Reading a nanobody interface on a Desulfobotulus STAS domain

This site on a STAS domain-containing protein from Desulfobotulus poses a mixed chemical problem. Hydrophobic side chains lie beside a strand with backbone groups available for hydrogen bonding, and charged residues border both. A binder has to cover the greasy surface without stranding polar groups away from water.

Target sequence: MPNTVMADVSRKRLYIRYGEMTIEQYFQFTGEILKEAAKLEEGFTILSDLREFSLPKGENPIQANIREIAEVQQKLKKMGASEIIRVVDPQVWLFMAMGEAEKRAGYEAFIFDDYEEADAALDDMTEDIHSGDVKKAGS

Starting nanobody: EVQLVESGGGQVETGGSLRLSCQASGSISSIIFVAWFRQRPGKEREFVATITSKNGKTTYGSSVKGRFTISRDNAKSTVYLQMNSLKPEDTAVYYCYALLRRGDSWGQGTQVTVSS

Modelled complex:
Amino acid sequence: MPNTVMADVSRKRLYIRYGEMTIEQYFQFTGEILKEAAKLEEGFTILSDLREFSLPKGENPIQANIREIAEVQQKLKKMGASEIIRVVDPQVWLFMAMGEAEKRAGYEAFIFDDYEEADAALDDMTEDIHSGDVKKAGS
Amino acid sequence: EVQLVESGGGQVETGGSLRLSCQASGSISSIIFVAWFRQRPGKEREFVATITSKNGKTTYGSSVKGRFTISRDNAKSTVYLQMNSLKPEDTAVYYCYALLRRGDSWGQGTQVTVSS
Repeated sequence: MPNTVMADVSRKRLYIRYGEMTIEQYFQFTGEILKEAAKLEEGFTILSDLREFSLPKGENPIQANIREIAEVQQKLKKMGASEIIRVVDPQVWLFMAMGEAEKRAGYEAFIFDDYEEADAALDDMTEDIHSGDVKKAGS
Repeated sequence: EVQLVESGGGQVETGGSLRLSCQASGSISSIIFVAWFRQRPGKEREFVATITSKNGKTTYGSSVKGRFTISRDNAKSTVYLQMNSLKPEDTAVYYCYALLRRGDSWGQGTQVTVSS
């Protein structure tokens, strides 16, 4: 499955899906992620789907690629991301590598094992945000 | 916060069996899955088995499939690893791991030694 990224401006949400990738594809995909995120206003949320993440046989160690995924998420935080949810498959060795990279970076995301629950949870987390209200005169 | 305490390790002869326990305490409702890892002497930590909280789905590493069984007892907040047909290459420190809604937790490890 190819990697995909899509900004939904109306929901202020970045949807990222990680599939099978080489290291070259990862570097290219990082640029696509940041380009899509630039379409969103500060306070956007991220749904990052890792359920189909895998590396081709003989590629770089999984921990190195997981660290770079975490670094992209830190860049997205600097661009104004507010809440991040990762959707994972319970293949634990991938999750362990991600947990270690997040701890090293001092950064954690919410983890879900169901895509629809994750998307709904982000809605709940943003339900009280009134971005339009922030632009009222005298506020 | 979740604390994990392993027990049940020890020495056993080739072909023998052991059952490891991992008791969870604290905010256990936040656990997405529990897993067992092991670290053999001079090797990196490797995946053994996992069980999800939501529906009890299990997955095994290829080297233990058919010999090891992961299970749980929700009333005791405990996950088990039944290890049968043990081999000397199963000698390792076994770690319990929990992936949480936010973050993760590791147990202290329990030694399993399988003699020839």

All structures and binding effects here are computed predictions, and none is a measurement. Numbering runs sequentially along each chain and follows no antibody scheme. Each mutant is made from, and compared with, the parent, meaning the best design so far. Mutations are always in the binder.

1. The predicted effect of Arg101 to Met, Arg102 to Asn and Asp104 to Glu on binding is strongly unfavorable. In the parent, these CDR3 arginines lie along the target's strand: Arg101 hydrogen bonds to the Ile111 backbone and Arg102 to the Glu108 backbone. Asp104 forms a salt bridge with target Lys103. The mutant has no reliable pose, perhaps because it loses both arginines.

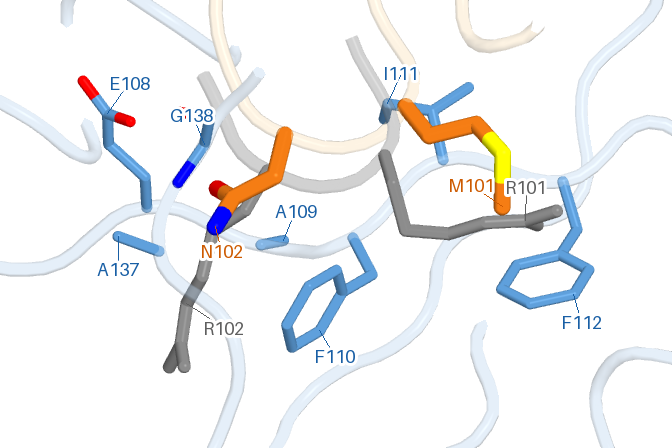
Arg101 to Met and Arg102 to Asn near target Glu108, Phe110 and Ile111, with old side chains gray, new ones orange and target residues blue. In every panel, a dashed line is a polar contact in that particular model; the text goes by what most predictions agree on, which may be fewer bonds.

2. Leu99 to Met, Arg101 to Ile and Asp104 to Trp are likely a setback. The parent's Leu99 packs against target Phe95 and Ile111, beside the polar links made by Arg101 and Asp104. Hydrophobic replacements cannot supply those side-chain bonds, which may be why the mutant cannot be placed with confidence.

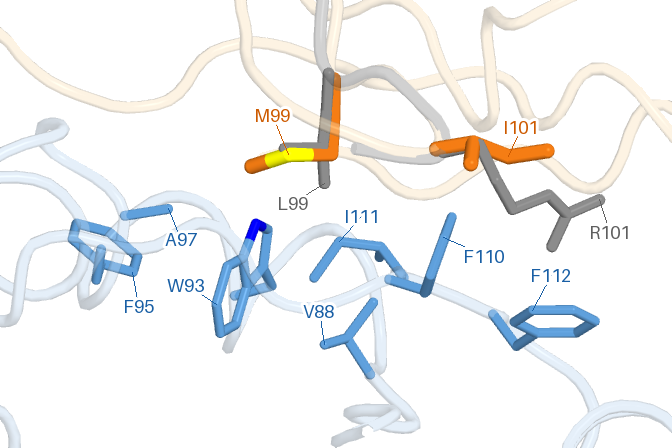
Arg101 to Ile and Leu99 to Met near target Phe95, Ile111 and Phe112.

3. With Thr52 to Phe, Lys54 to Tyr and Leu100 to Trp, the binder is likely far looser than the parent. In CDR2, Thr52 rests on target Pro90 and Lys54 pairs with target Asp114 and Glu117, while CDR3's Leu100 only grazes target Ile111. No dependable pose emerges. Lost charge pairing and crowding by the new rings are both plausible causes.

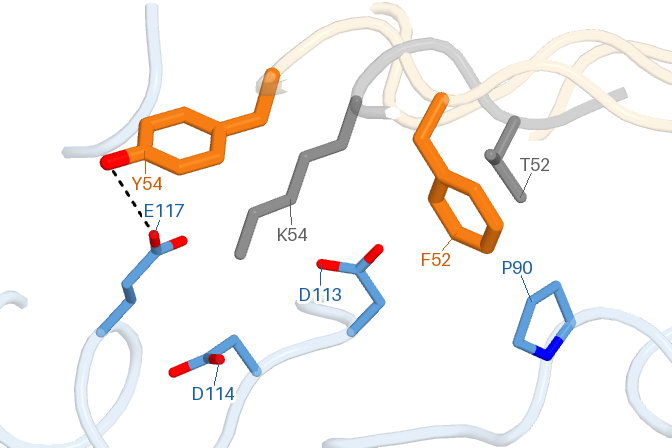
Lys54 to Tyr and Thr52 to Phe near target Pro90, Asp114 and Glu117.

4. For Ser30 to Thr, Leu99 to Val and Asp104 to Glu, the computed effect on binding is favorable, and this mutant becomes the parent. Val99 keeps target Ile111 but trades Phe95 for Trp93. Binder Phe33 and Tyr97 also gain Trp93, by packing and a hydrogen bond respectively, and framework Phe47 reaches target Gln91. Glu104 retains the salt bridge, and position 30 still makes no steady contact. The shorter valine may leave room for the tryptophan, though no mutant tests it alone.

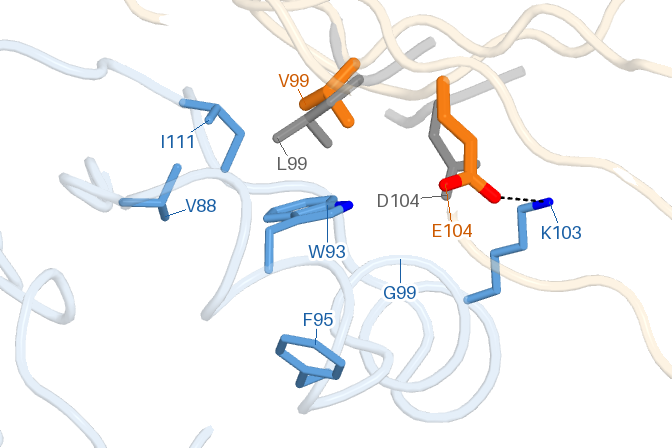
Leu99 to Val and Asp104 to Glu near target Trp93, Phe95, Lys103 and Ile111.

5. Ile32 to Val, Ser53 to Ala and Leu100 to Thr are likely an improvement and are carried forward. In CDR1, Val32 packs against target Ile111 and Asp113 just as isoleucine does. Position 53 stays clear of the target, Thr100 still only brushes it, and Arg101 loses its packing on target Phe110. The contacts do not explain the gain.

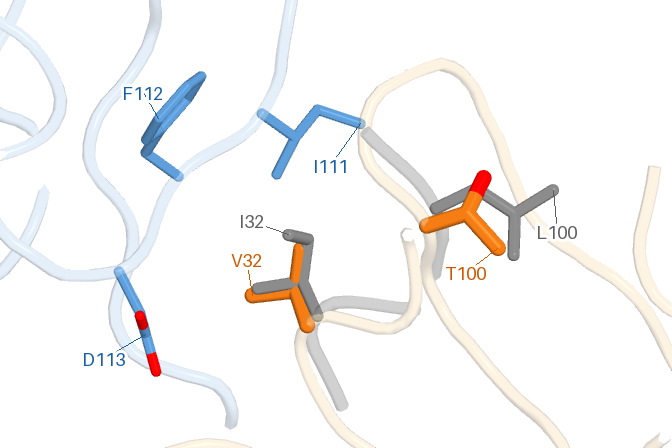
Ile32 to Val and Leu100 to Thr near target Ile111 and Asp113.

6. Ser29 to Asn, Val32 to Thr and Gly103 to Ala likely make the binder much looser than the parent. Thr32 keeps valine's contacts, adds target Phe112 and hydrogen bonds to the target's Ile111 backbone. However, the pose shifts and Lys54 loses its salt bridge to target Glu117. Neither Asn29 nor Ala103 touches the target steadily. A new hydrogen bond need not pay for a rearranged interface.

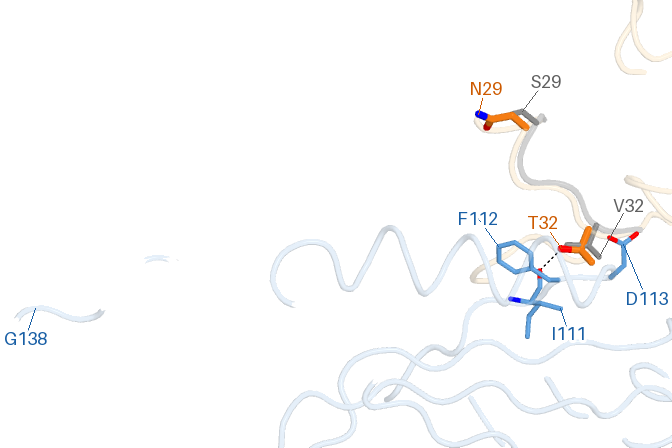
Val32 to Thr and Ser29 to Asn, with target Ile111, Phe112 and Asp113.

7. The predicted effect of Val32 to His and Thr50 to Asp is strongly unfavorable. The parent's Val32 lies against the target's strand, and Thr50 against target Pro90. Histidine is larger and more polar than valine, and burying aspartate against proline would cost hydration with no ionic partner in return. Either could explain the lack of a credible pose.

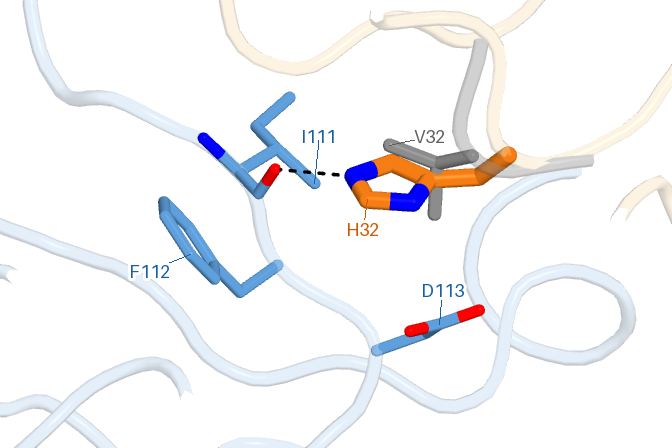
Val32 to His near target Ile111, Phe112 and Asp113.

8. Gly103 to Trp and Glu104 to Tyr are likely a setback. Binder Gly103 hardly meets target Ile111, whereas the tryptophan packs against target Lys103. Tyr104 lies on target Gly99, as the glutamate does in this parent. The added contact may not offset the loss of glycine's flexibility or of the negative charge.

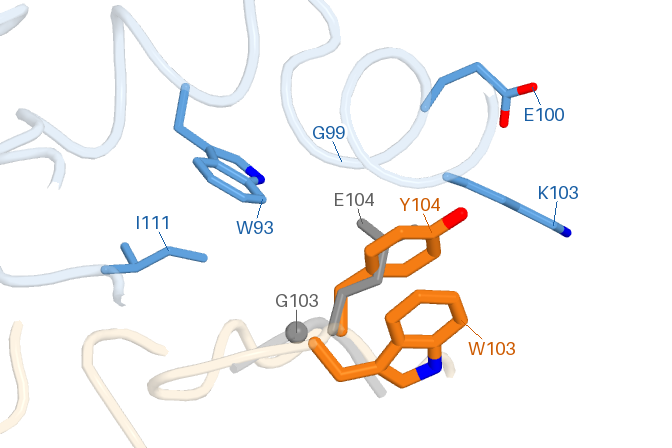
Glu104 to Tyr and Gly103 to Trp near target Gly99, Lys103 and Ile111.

9. With Phe33 to Thr, Arg101 to Asn and Arg102 to Met, binding is likely far looser than the parent's. Phe33 normally spans target Pro90, Trp93 and Leu94. Arg101 by now adds a salt bridge with target Glu117 to its strand bonds, and Arg102 rests on target Phe110. Altering both halves of the interface leaves no trustworthy pose and no single culprit.

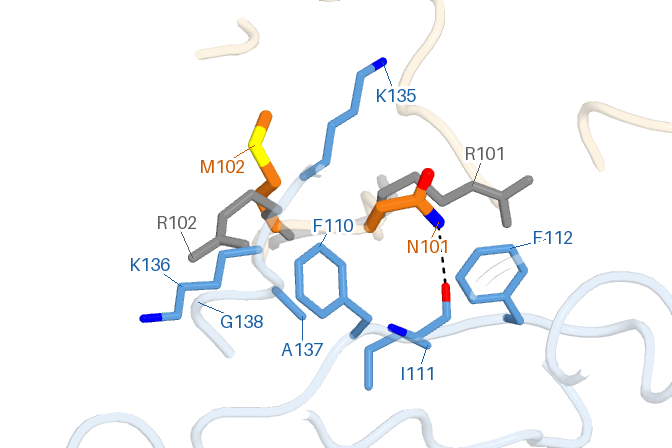
Arg101 to Asn and Arg102 to Met near target Phe110, Ile111 and Phe112.

10. For Val32 to Thr, Thr50 to Lys and Gly103 to Asn, the modelled effect is strongly unfavorable, and the pose is unresolved. Thr32 puts a hydroxyl where valine packs against the strand, Lys50 brings a charge to the contact with target Pro90, and Asn103 replaces a flexible glycine. Both charges tried at position 50 accompany large losses, but always alongside a mutation of Val32.

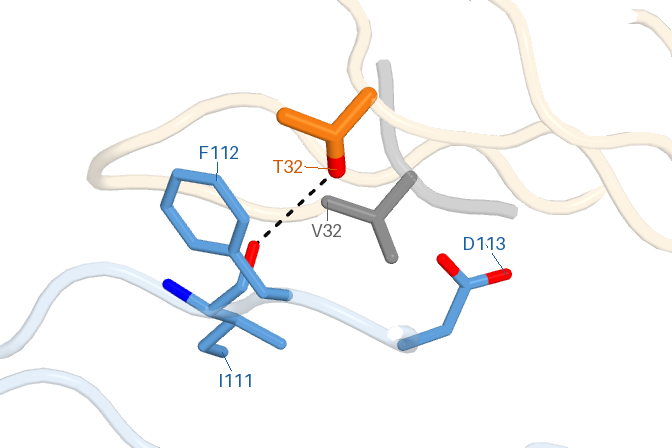
Val32 to Thr near target Ile111, Phe112 and Asp113.

11. Arg101 to Lys and Arg102 to Lys are likely a setback. Lys101 keeps the main-chain hydrogen bond with target Ile111, the packing on Phe112 and the salt bridge to Glu117, and Lys102 still covers target Phe110. What disappears is the side-chain hydrogen bond from position 101 to the Ile111 backbone. Charge alone seems insufficient, perhaps because arginine's guanidinium can serve several acceptors at once.

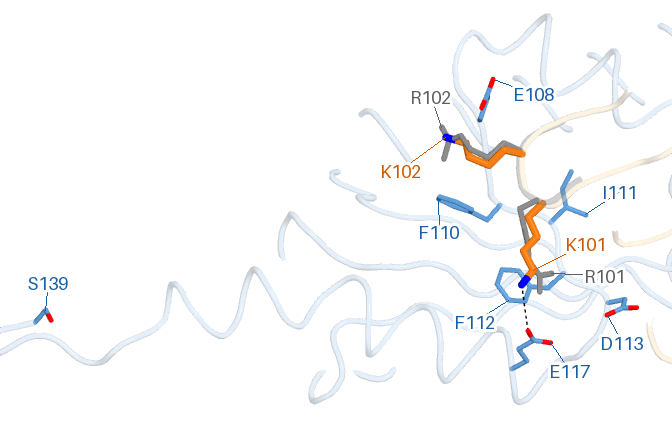
Arg101 to Lys and Arg102 to Lys near target Phe110, Ile111, Phe112 and Glu117.

12. Val32 to Ile and Phe33 to Gly likely leave the binder looser than the parent. Without its ring, position 33 gives up target Pro90 and Trp93 and scarcely reaches Leu94. The pose moves: Ile32 trades target Asp113 for Pro90, and binder Phe37 and Phe47 leave target Leu94. New contacts, including binder Ala35 on that leucine and Arg45 with target Glu100, apparently do not make up for the ring.

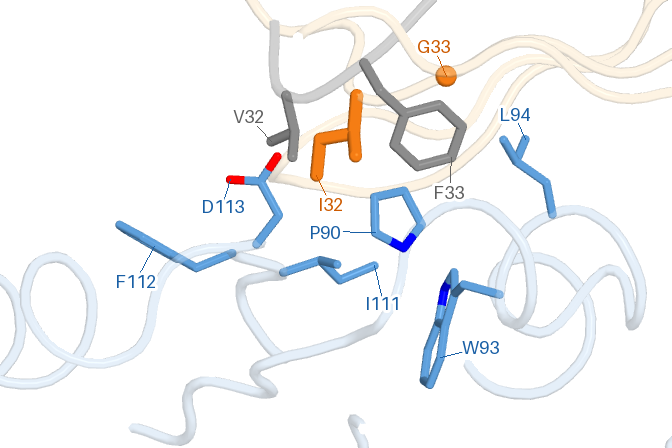
Val32 to Ile and Phe33 to Gly near target Pro90, Trp93, Leu94 and Ile111.

13. The predicted effect of Thr30 to Asp, Val32 to Tyr and Thr100 to Leu is strongly unfavorable, with no convincing pose. Of the residues replaced, only Val32 packs against the target, and Leu100 is already tolerated in earlier parents. Crowding of the strand by tyrosine is a reasonable suspect, though the new negative charge could contribute.

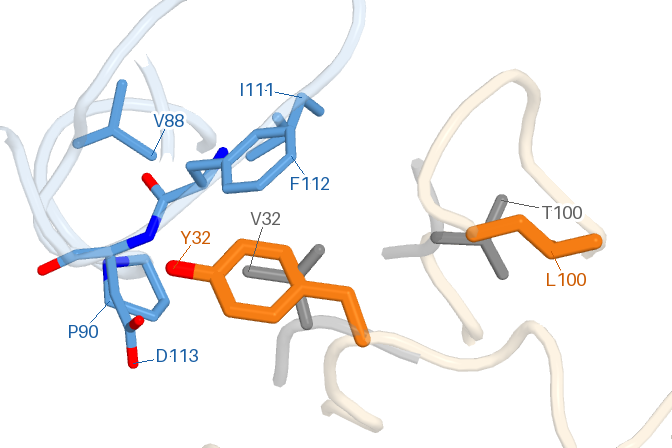
Val32 to Tyr and Thr100 to Leu near target Pro90, Ile111 and Asp113.

14. Val32 to Tyr, Thr59 to Ala and Tyr97 to Ser are likely a large setback. The parent's Thr59 packs against target Gln91, while Tyr97 hydrogen bonds to target Trp93 and covers Leu94. The shorter replacements probably cannot reach those partners, and position 32 again carries a bulky ring. The binding mode is left uncertain.

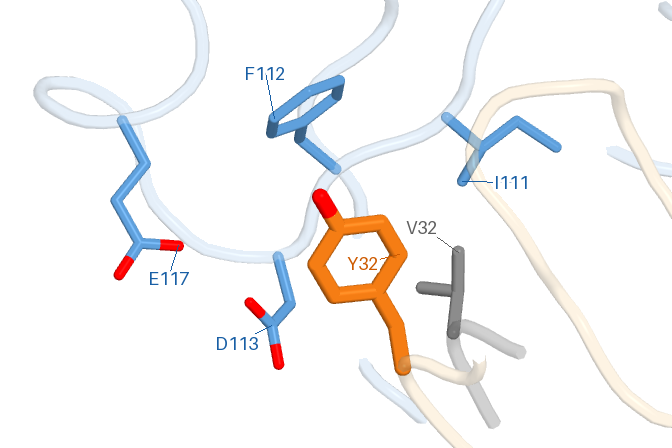
Val32 to Tyr near target Ile111, Phe112 and Asp113.

15. With Phe33 to Thr, Thr59 to Ser and Arg102 to Tyr, the binder is likely much looser than the parent and has no well-defined pose. The original residues contact the target's Pro90, Trp93 and Leu94 patch, its Gln91 and its Phe110, respectively. Tyrosine could in principle pack on Phe110, but the other mutations both remove nonpolar surface, which may matter more.

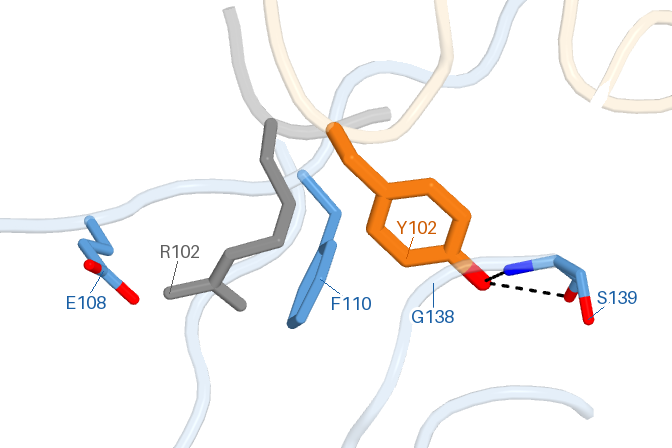
Arg102 to Tyr near target Glu108 and Phe110.

16. For Phe33 to Leu, Lys54 to Asn and Tyr97 to Asn, the computed effect is strongly unfavorable. Leu33 touches target Pro90 and Gln91 but loses Trp93 and Leu94. Asn97 loses the hydrogen bond to target Trp93, and Asn54 exchanges the salt bridge with target Glu117 for a hydrogen bond to Asp113. Although binder Thr50 gains a hydrogen bond to target Gln91, the pattern suggests that covering the tryptophan and leucine is worth more.

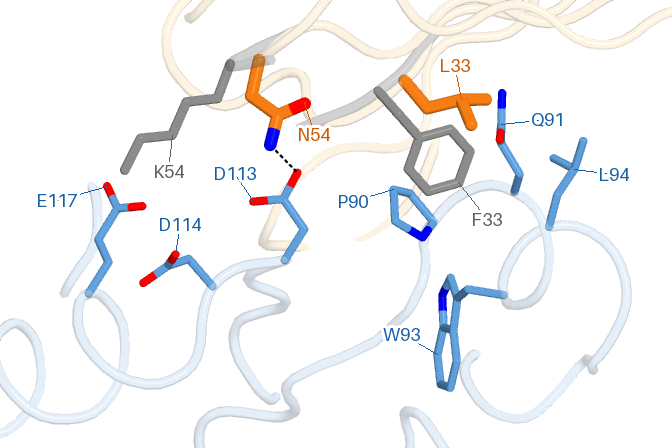
Phe33 to Leu and Lys54 to Asn near target Pro90, Trp93, Leu94, Asp113 and Glu117.

17. Phe33 to Gly, Lys57 to Phe and Arg101 to Leu are likely a large setback. They remove the ring over the hydrophobic patch, CDR2's salt bridge from Lys57 to target Asp89, and the guanidinium that serves target Ile111 and Glu117. Any of these losses could account for the absence of a reliable pose.

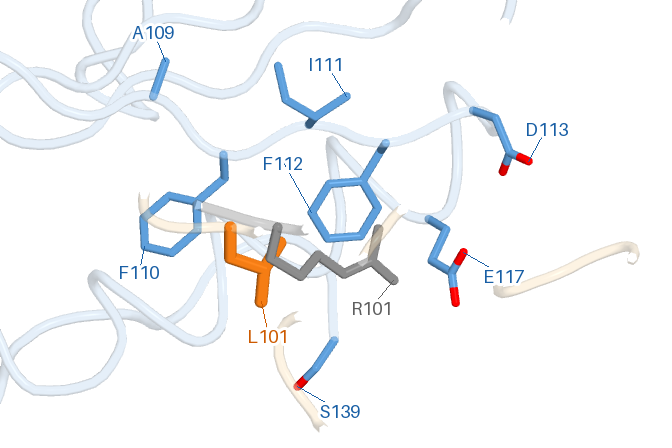
Arg101 to Leu near target Ile111, Phe112 and Glu117.

18. Ile28 to Thr and Glu104 to Asp likely make the binder tighter than the parent, and both are kept. Neither residue at position 28 contacts the target steadily. Glu104 packs on target Gly99, whereas the restored aspartate only skims target Trp93, Gly99 and Glu100. The contacts offer no clear explanation, and since the opposite swap is part of mutant 4, neither acid is established as preferable.

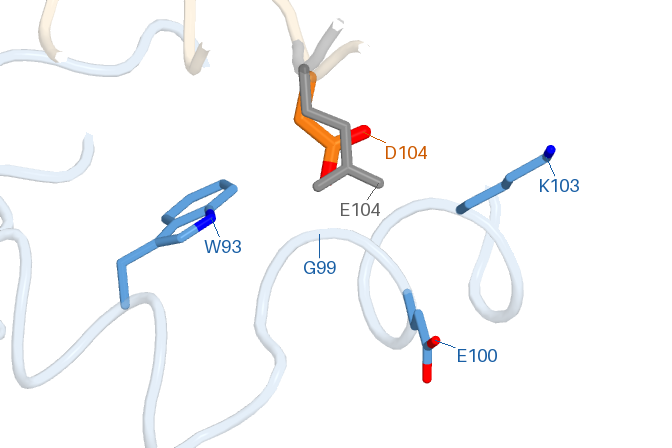
Glu104 to Asp near target Trp93, Gly99, Glu100 and Lys103.

Mutant 18 is the best design overall. It differs from the start by Ile28 to Thr, Ser30 to Thr, Ile32 to Val, Ser53 to Ala, Leu99 to Val and Leu100 to Thr. Its predicted binding is far better than the starting nanobody's, with moderate confidence in the modelled interface.

Final sequence: EVQLVESGGGQVETGGSLRLSCQASGSTSTIVFVAWFRQRPGKEREFVATITAKNGKTTYGSSVKGRFTISRDNAKSTVYLQMNSLKPEDTAVYYCYAVTRRGDSWGQGTQVTVSS

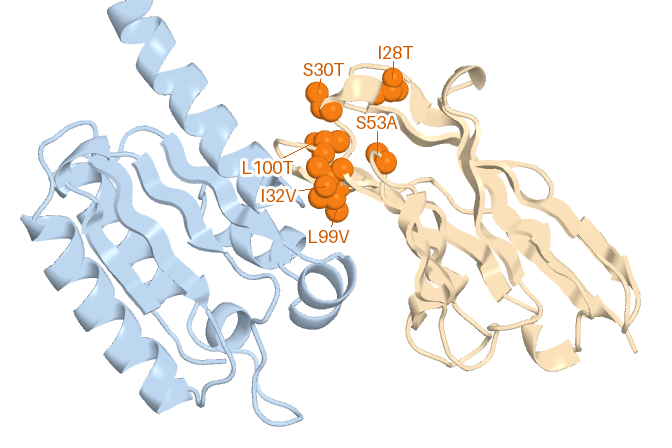
The final complex, with the target pale blue, the binder pale orange and side chains that differ from the start as orange spheres.

The predictions favor aromatic cover for the target's Pro90, Trp93 and Leu94. Binder Phe33 spans that patch, Tyr97 adds packing and a hydrogen bond, and framework Phe37 and Phe47 close around the leucine. Compact side chains complete the fit: Val99 against target Trp93 and Ile111, Val32 against Asp113, Thr50 against Pro90 and Thr59 against Gln91.

Along the target's strand, the predictions favor Arg101, which hydrogen bonds to the Ile111 backbone, packs on Phe112 and shares Glu117 with binder Lys54. Arg102 covers target Phe110. Because mutations come in groups, the cautions are inferences: avoid shrinking Phe33 or Tyr97, putting polar or bulky residues at binder position 32, charging position 50, replacing the CDR3 arginines even with lysine, or loading the loop edges with large rings.